User: The target is a bacterial acyl carrier protein, which carries growing acyl chains between enzymes.
Target sequence: MTQPHTSPPSSRPGAPPATTADAADPSGEPRPGEVVATVAQLVGEVIGEEYVADLDIGPDTSFSDDLEMESIEFVALAEALQLRFGERVDFVAWLAELELDDLIDMTVGRVAAFIEDCLSR
Starting minibinder: MPFSSGEKKEIRRLYESFAKLLEKFEEKEEKLKKEVKKNPGDKKLKKKLEKIRDWIEFIRFYVRYYKRQL

The two are predicted to dock like this:
Amino acid sequence: MTQPHTSPPSSRPGAPPATTADAADPSGEPRPGEVVATVAQLVGEVIGEEYVADLDIGPDTSFSDDLEMESIEFVALAEALQLRFGERVDFVAWLAELELDDLIDMTVGRVAAFIEDCLSR
Amino acid sequence: MPFSSGEKKEIRRLYESFAKLLEKFEEKEEKLKKEVKKNPGDKKLKKKLEKIRDWIEFIRFYVRYYKRQL
Repeated sequence: MTQPHTSPPSSRPGAPPATTADAADPSGEPRPGEVVATVAQLVGEVIGEEYVADLDIGPDTSFSDDLEMESIEFVALAEALQLRFGERVDFVAWLAELELDDLIDMTVGRVAAFIEDCLSR
Repeated sequence: MPFSSGEKKEIRRLYESFAKLLEKFEEKEEKLKKEVKKNPGDKKLKKKLEKIRDWIEFIRFYVRYYKRQL
């Protein structure tokens, strides 16, 4: 059942150019902002793009409080992250070592920091 | 159609990761069950136990899913 939050139409100020696309890094490891953006993209794939369209997902965004993700969605995100980053990042094994309260309080930035640490080694 | 050797290696890695996650969460559940027995009026502990059981249910789904593909 869908409940996208549809806002009434509003005038927006002139948008900046549609794509100041960050130039793709031709190789190498993602930069810090790139990992946060990848995590945010995967969140949208897991919970539905309509639920994230109006959100400003950043490092302080809480999966539970801000994105209202339940355990099913967070486990799906864990799978998606592990598939995306490959064997250098065993995200699922990292979750195995956390307490439940750490998972409940998890933020996009903490996930990104773990991934960045794995990729820097 | 059988998976390639690279796909099988990735599937085995995912299976092993989720199996480890399940093992650790079952340990957390067992510890929490003992705490709930010691503190039967503590509603926060009971809610934690319900939450960890939800986690285990979905982790088991992924363990079974990847095991079947091996």
Where does the binder sit?

Reply: Its two helices lie against a mostly helical, acid-rich stretch of the target, roughly Ser71 to Ile104. The binder ends at residue 70, so higher numbers always belong to the target. Structures and binding outcomes here are all predictions, with no affinity measurements behind them. Each variant is compared with its parent, the best design so far.

User: Binder Phe18 rests against the target's Glu79 and Val92. Characterise the effect of F18L on binding.

Reply: Strongly unfavourable: predicted binding suffers greatly, so Phe18 stays. Leucine keeps Val92 but loses Glu79, probably because it cannot span the space the ring fills.

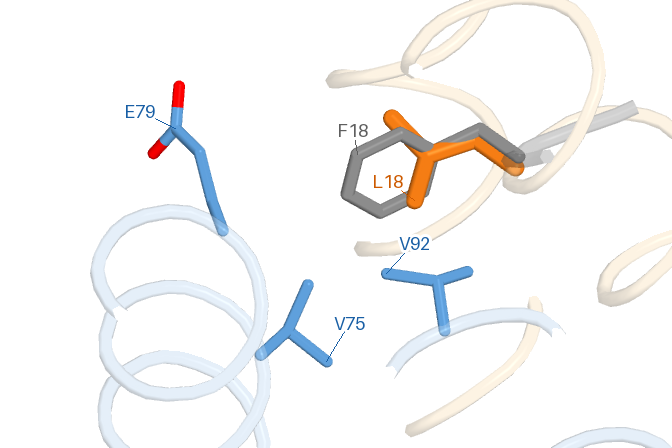
F18L beside target Val75, Glu79 and Val92, with the old side chain gray, the new one orange and target residues blue. Dashes in these pictures mark polar contacts in a single prediction; the text follows the consensus of the predictions, so the two can differ.

User: Trp55 touches Ser71, Phe74, Val75, Leu100 and Leu103. Does W55Y reduce affinity?

Reply: No, predicted affinity increases, and this variant becomes the parent. Tyrosine keeps those partners except Leu103, while binder Ile52 gains Leu100. The smaller ring may let the helix settle more comfortably.

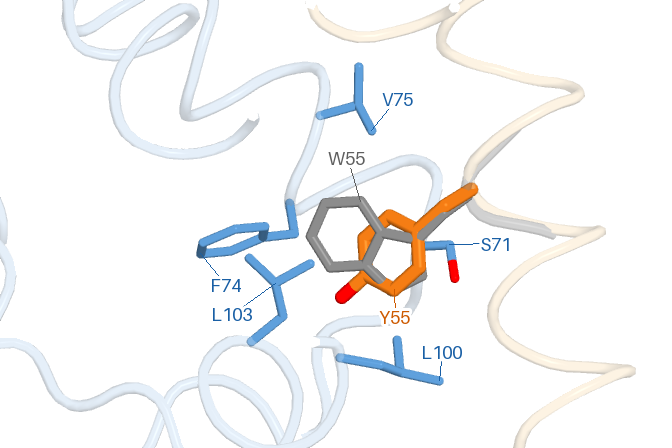
W55Y, with the old binder laid onto the new pose, near target Ser71, Phe74, Val75, Leu100 and Leu103.

User: Lys28 hydrogen-bonds to the backbone of Ala96 and Leu98. Weaker or stronger with K28F?

Reply: Neither, as modelled, so lysine remains. Phenylalanine lies against Glu99, Leu100 and Leu103, and binder Ser17 gains Ala93, but the Ser17–Gln82 bond and Tyr55–Leu100 contact disappear. New packing may simply offset the losses.

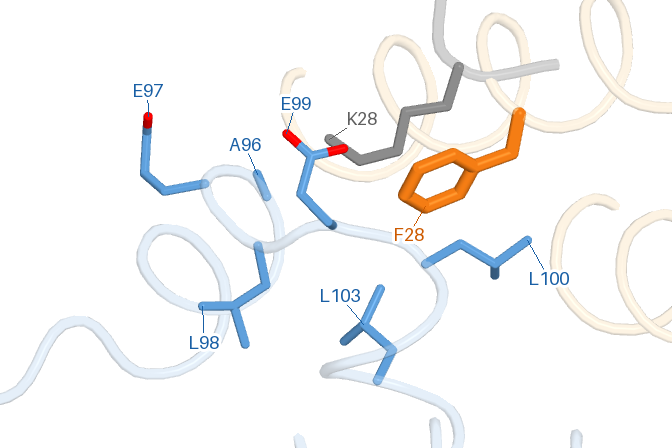
K28F near target Ala96 through Leu100, and Leu103.

User: Ile52 leans on Leu100. Characterise the effect of I52L.

Reply: Neutral: predicted binding is unaltered, and the parent stands. Leucine also meets Leu100, suggesting that either branching pattern serves.

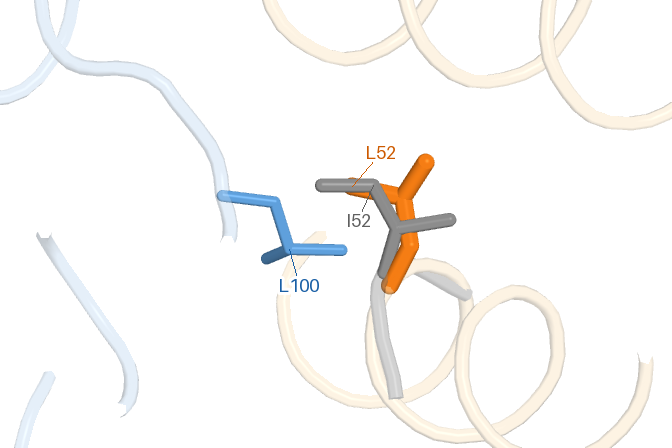
I52L beside target Leu100.

User: Tyr55 contacts Ser71, Phe74, Val75 and Leu100. Does Y55F reduce affinity?

Reply: No, computed affinity seems steady, and tyrosine is retained. Phenylalanine has the same partners, so the earlier gain over tryptophan probably reflects ring size rather than the hydroxyl.

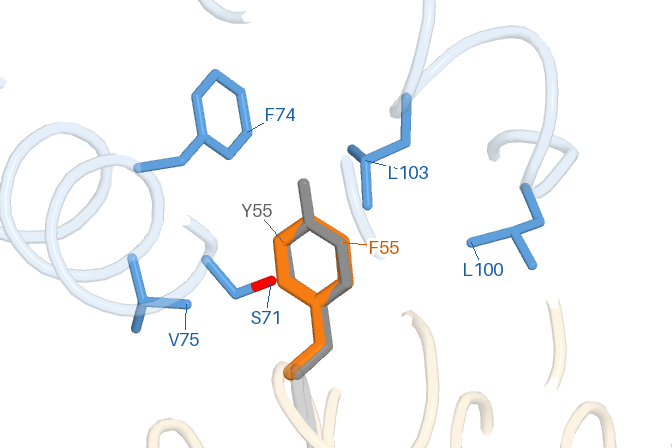
Y55F among target Ser71, Phe74, Val75, Leu100 and Leu103.

User: Arg13 touches Glu87, and Lys51 touches Ile104. Ser17 bonds to Gln82 and Asp90 and meets Val92, while Tyr65 has no steady partner. Weaker or stronger with R13N, S17Q, K51A and Y65H together?

Reply: Weaker in the prediction, so none is kept. Asn13 only grazes Glu87, Ala51 loses Ile104, and His65 stays unengaged. Gln17 keeps the Asp90 bond but merely rests against Gln82 and Val92. Shortening two positive side chains beside an acidic target could hurt, though no mutation is isolated.

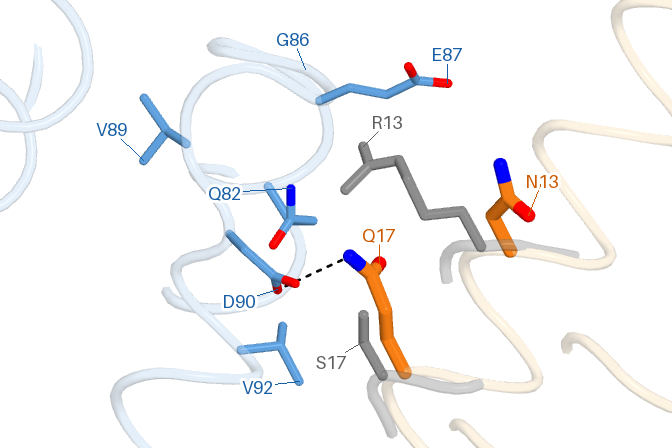
S17Q and R13N near target Gln82, Gly86, Glu87, Val89, Asp90 and Val92.

User: Leu14 sits against Gln82 and Leu83. Characterise the effect of L14Q.

Reply: Neutral: modelled binding holds, and the parent is unchanged. Glutamine still touches Leu83 and bonds to Gln82, while binder Ser17 loses its own bond there, plausibly an even exchange.

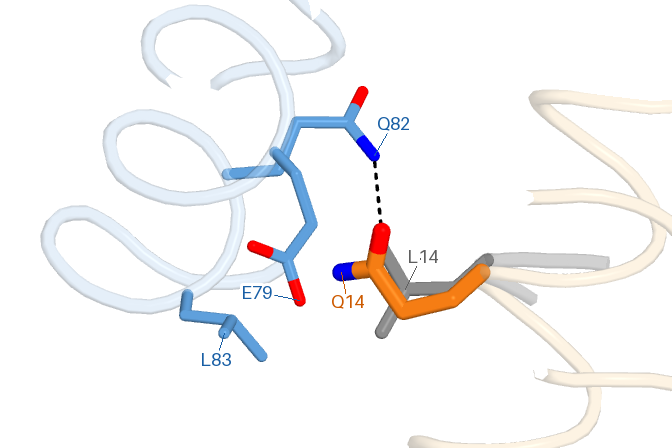
L14Q near target Glu79, Gln82 and Leu83.

User: Lys48 touches Leu100 and forms a salt bridge with Asp101. Does K48H reduce affinity?

Reply: No, predicted affinity seems steady, and Lys48 stays. Histidine keeps Leu100 and hydrogen-bonds to Asp101, so a full positive charge appears unnecessary here.

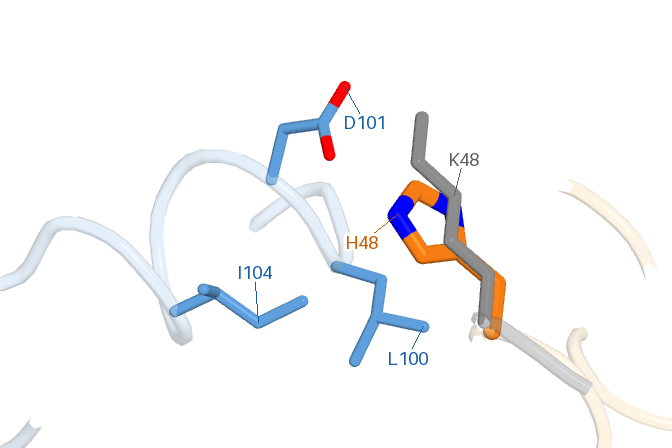
K48H near target Leu100, Asp101 and Ile104.

User: Leu21 contacts Val92, Leu95 and Ala96. Weaker or stronger with L21W?

Reply: Stronger by prediction, making this the new parent. Tryptophan keeps those contacts and reaches Val75, Ala78 and Leu103, likely filling a hydrophobic hollow that leucine only partly occupies. Binder Lys24 and Lys28 gain salt bridges to Glu97 and Glu99 respectively, while the Ser17–Gln82 bond and Lys28's bond to the Leu98 backbone go.

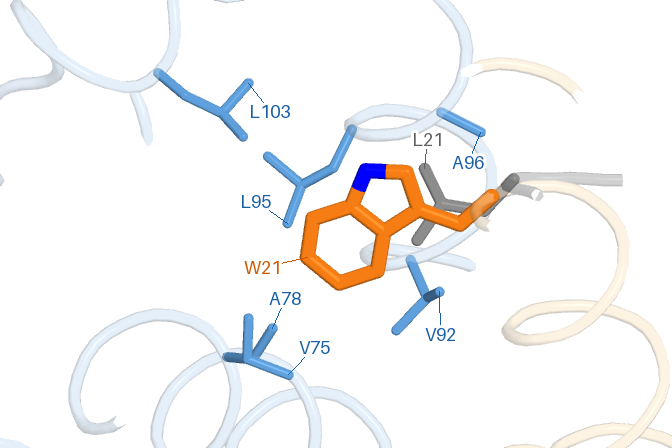
L21W among target Val75, Ala78, Val92, Leu95, Ala96 and Leu103.

User: Lys24 touches Ala96 and pairs with Glu97. Characterise the effect of K24E.

Reply: Neutral: predicted binding is unaltered, so the mutation is dropped. Glutamate keeps Ala96 without the salt bridge, while binder Phe25 gains Leu100 and Lys28 settles against Glu99. That bridge may be worth little, or the new packing may compensate.

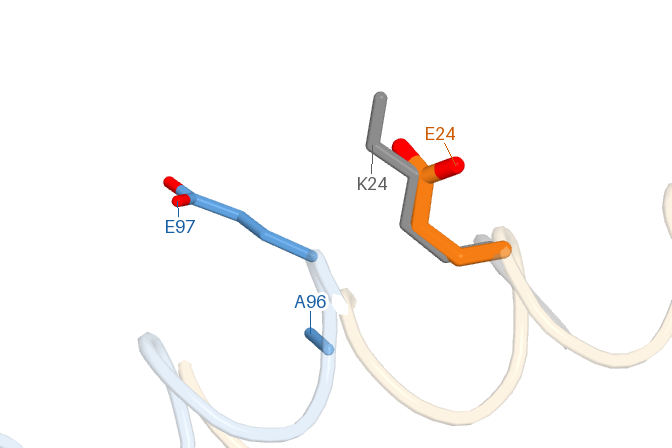
K24E beside target Ala96 and Glu97.

User: Ser17 now bonds to Asp90 and touches Val92. Does S17G reduce affinity?

Reply: No, modelled affinity seems steady, and serine remains. Glycine loses the bond and only brushes Val92. The hydroxyl may gain little by exchanging water for Asp90.

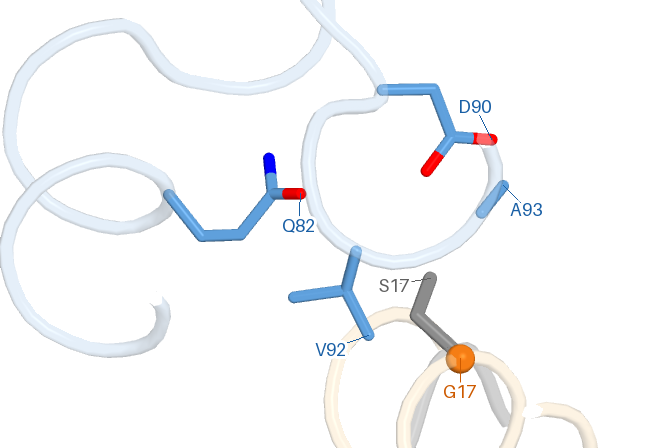
S17G near target Gln82, Asp90, Val92 and Ala93.

User: Lys9 has no lasting target contact. Weaker or stronger with K9R?

Reply: Neither, as computed, and the parent stands. Arginine keeps the charge and also finds no steady partner, which probably explains the indifference.

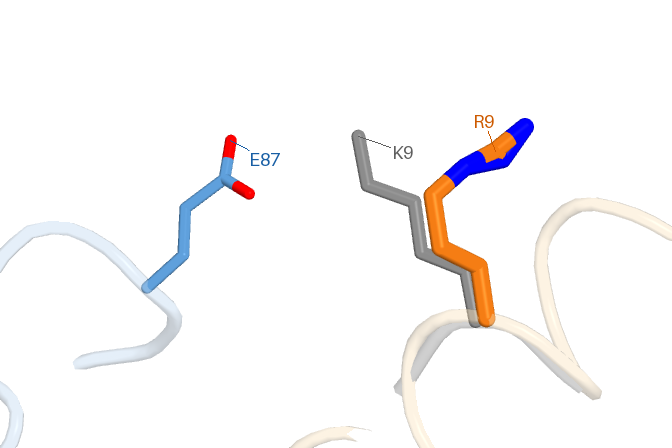
K9R with target Glu87.

User: Phe58 covers Ser71, Ile72 and Val75. Characterise the effect of F58I.

Reply: Neutral: predicted binding is unaltered, so phenylalanine stays. Isoleucine covers the same residues, suggesting a ring is optional. Binder Lys51 gains a bond to Ser71, while the Ile59–Val75 and Tyr62–Ala76 contacts lapse.

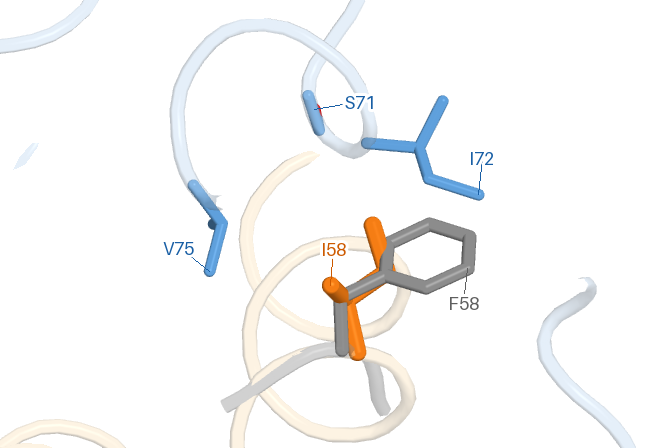
F58I against target Ser71, Ile72 and Val75.

User: Ile11 has no steady partner, Leu14 touches Gln82 and Leu83, Lys20 skims Ala96 and Glu97, and Phe58 covers Ser71, Ile72 and Val75. Do I11A, L14M, K20L and F58H together reduce affinity?

Reply: No, predicted affinity increases, and all four pass into the new parent. Met14 adds Glu79, Leu20 packs against Ala93 and Ala96, His58 keeps the ring's partners, and Ala11 remains unengaged. Binder Glu10 gains Leu83, and Arg13 trades a Glu87 salt bridge for bonds to the Gln82 and Gly86 backbone. The Lys24–Glu97 bridge also goes. Broader packing along the first helix may help, but no single mutation can be credited.

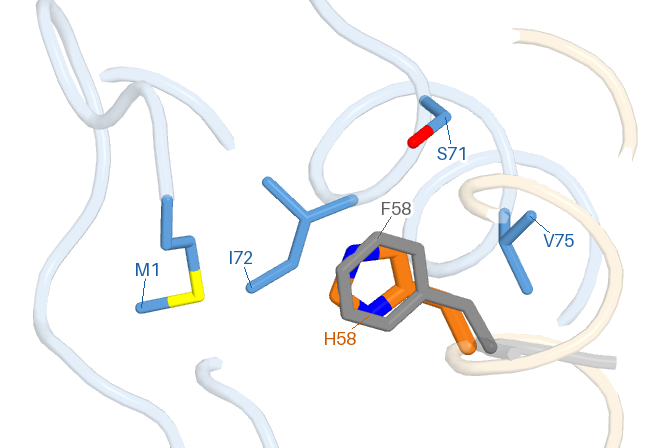
F58H near target Met1, Ser71, Ile72 and Val75.

User: Here Ser17 bonds to Gln82 and Asp90 and touches Val92. Lys24 meets Ala96, Arg64 has no steady partner, and Tyr66 rests on and bonds to Glu79. Weaker or stronger with S17G, K24E, R64N and Y66W?

Reply: Neither in the prediction, so none carries forward. Gly17 hardly reaches Val92, Glu24 keeps Ala96, and Asn64 stays unengaged. Trp66 still bonds to Glu79 but packs against Leu83, and binder Leu20 loses Ala93. Tryptophan's ring NH can apparently replace the hydroxyl, though opposing effects could be hidden.

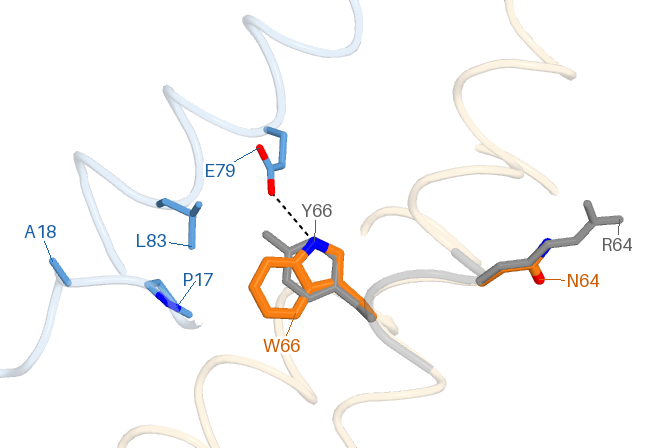
Y66W and R64N with target Pro17, Ala18, Glu79 and Leu83.

User: Ile59 rests on Val75. Characterise the effect of I59M.

Reply: Neutral: computed binding is unaltered, and isoleucine stays. Methionine scarcely touches Val75, binder Tyr55 gains Phe74, and Leu20 loses Ala93. With binder Trp21 and Tyr55 also covering Val75, this contact may be dispensable.

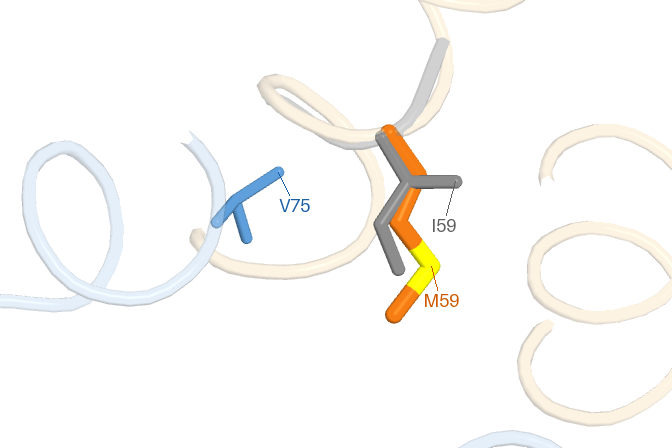
I59M beside target Val75.

User: Ser17 still engages Gln82, Asp90 and Val92. Does S17M reduce affinity?

Reply: No, predicted affinity seems steady, and serine is kept. Methionine lies against Gln82 and Val92 without hydrogen bonds. Binder Arg13 picks up Asp90 in a salt bridge, giving up its Gln82 backbone bond and Gly86 packing, and Leu20 loses Ala93. As with glycine, serine's bonds look expendable.

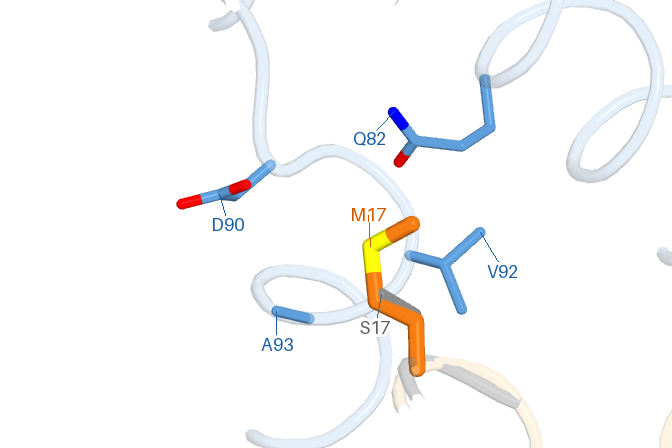
S17M near target Gln82, Asp90, Val92 and Ala93.

User: Which design is best overall?

Reply: The one carrying W55Y, L21W, I11A, L14M, K20L and F58H. It is predicted to bind far better than the start, with a confidently modelled interface.
Final sequence: MPFSSGEKKEARRMYESFALWLEKFEEKEEKLKKEVKKNPGDKKLKKKLEKIRDYIEHIRFYVRYYKRQL

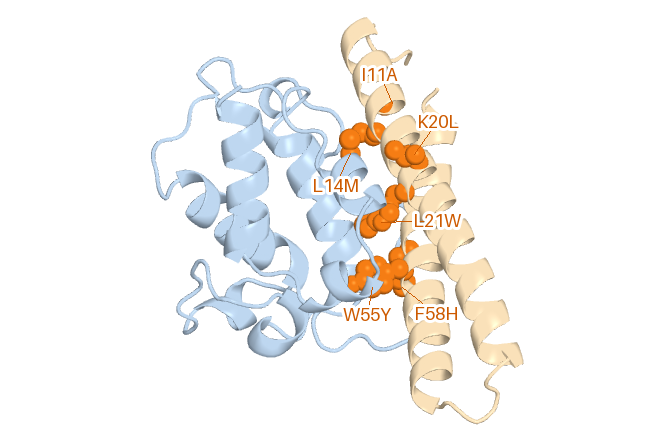
The final complex, target pale blue and binder pale orange, with side chains that differ from the start as orange spheres.

User: What does this target want from a binder?

Reply: The predictions favour aromatic side chains fitted to its hydrophobic surface. That means phenylalanine at binder position 18, spanning Glu79 and Val92; tryptophan at 21, reaching from Val75 to Leu103; and tyrosine or phenylalanine at 55, over Ser71, Val75 and Leu100. Met14, Leu20 and His58 extend or maintain the packing, but are supported only as a group with Ala11.

Around this core, the predictions accommodate hydrogen-bond donors facing the target's acids, at 66 for Glu79 and 48 for Asp101, and tolerate the single changes at 9, 17, 24, 28, 52 and 59. They disfavour leucine at 18 or 21, tryptophan at 55, and the combination that shortens Arg13 and Lys51 while altering 17 and 65. Overall, they favour a close fit in the core over any single polar bond at the rim.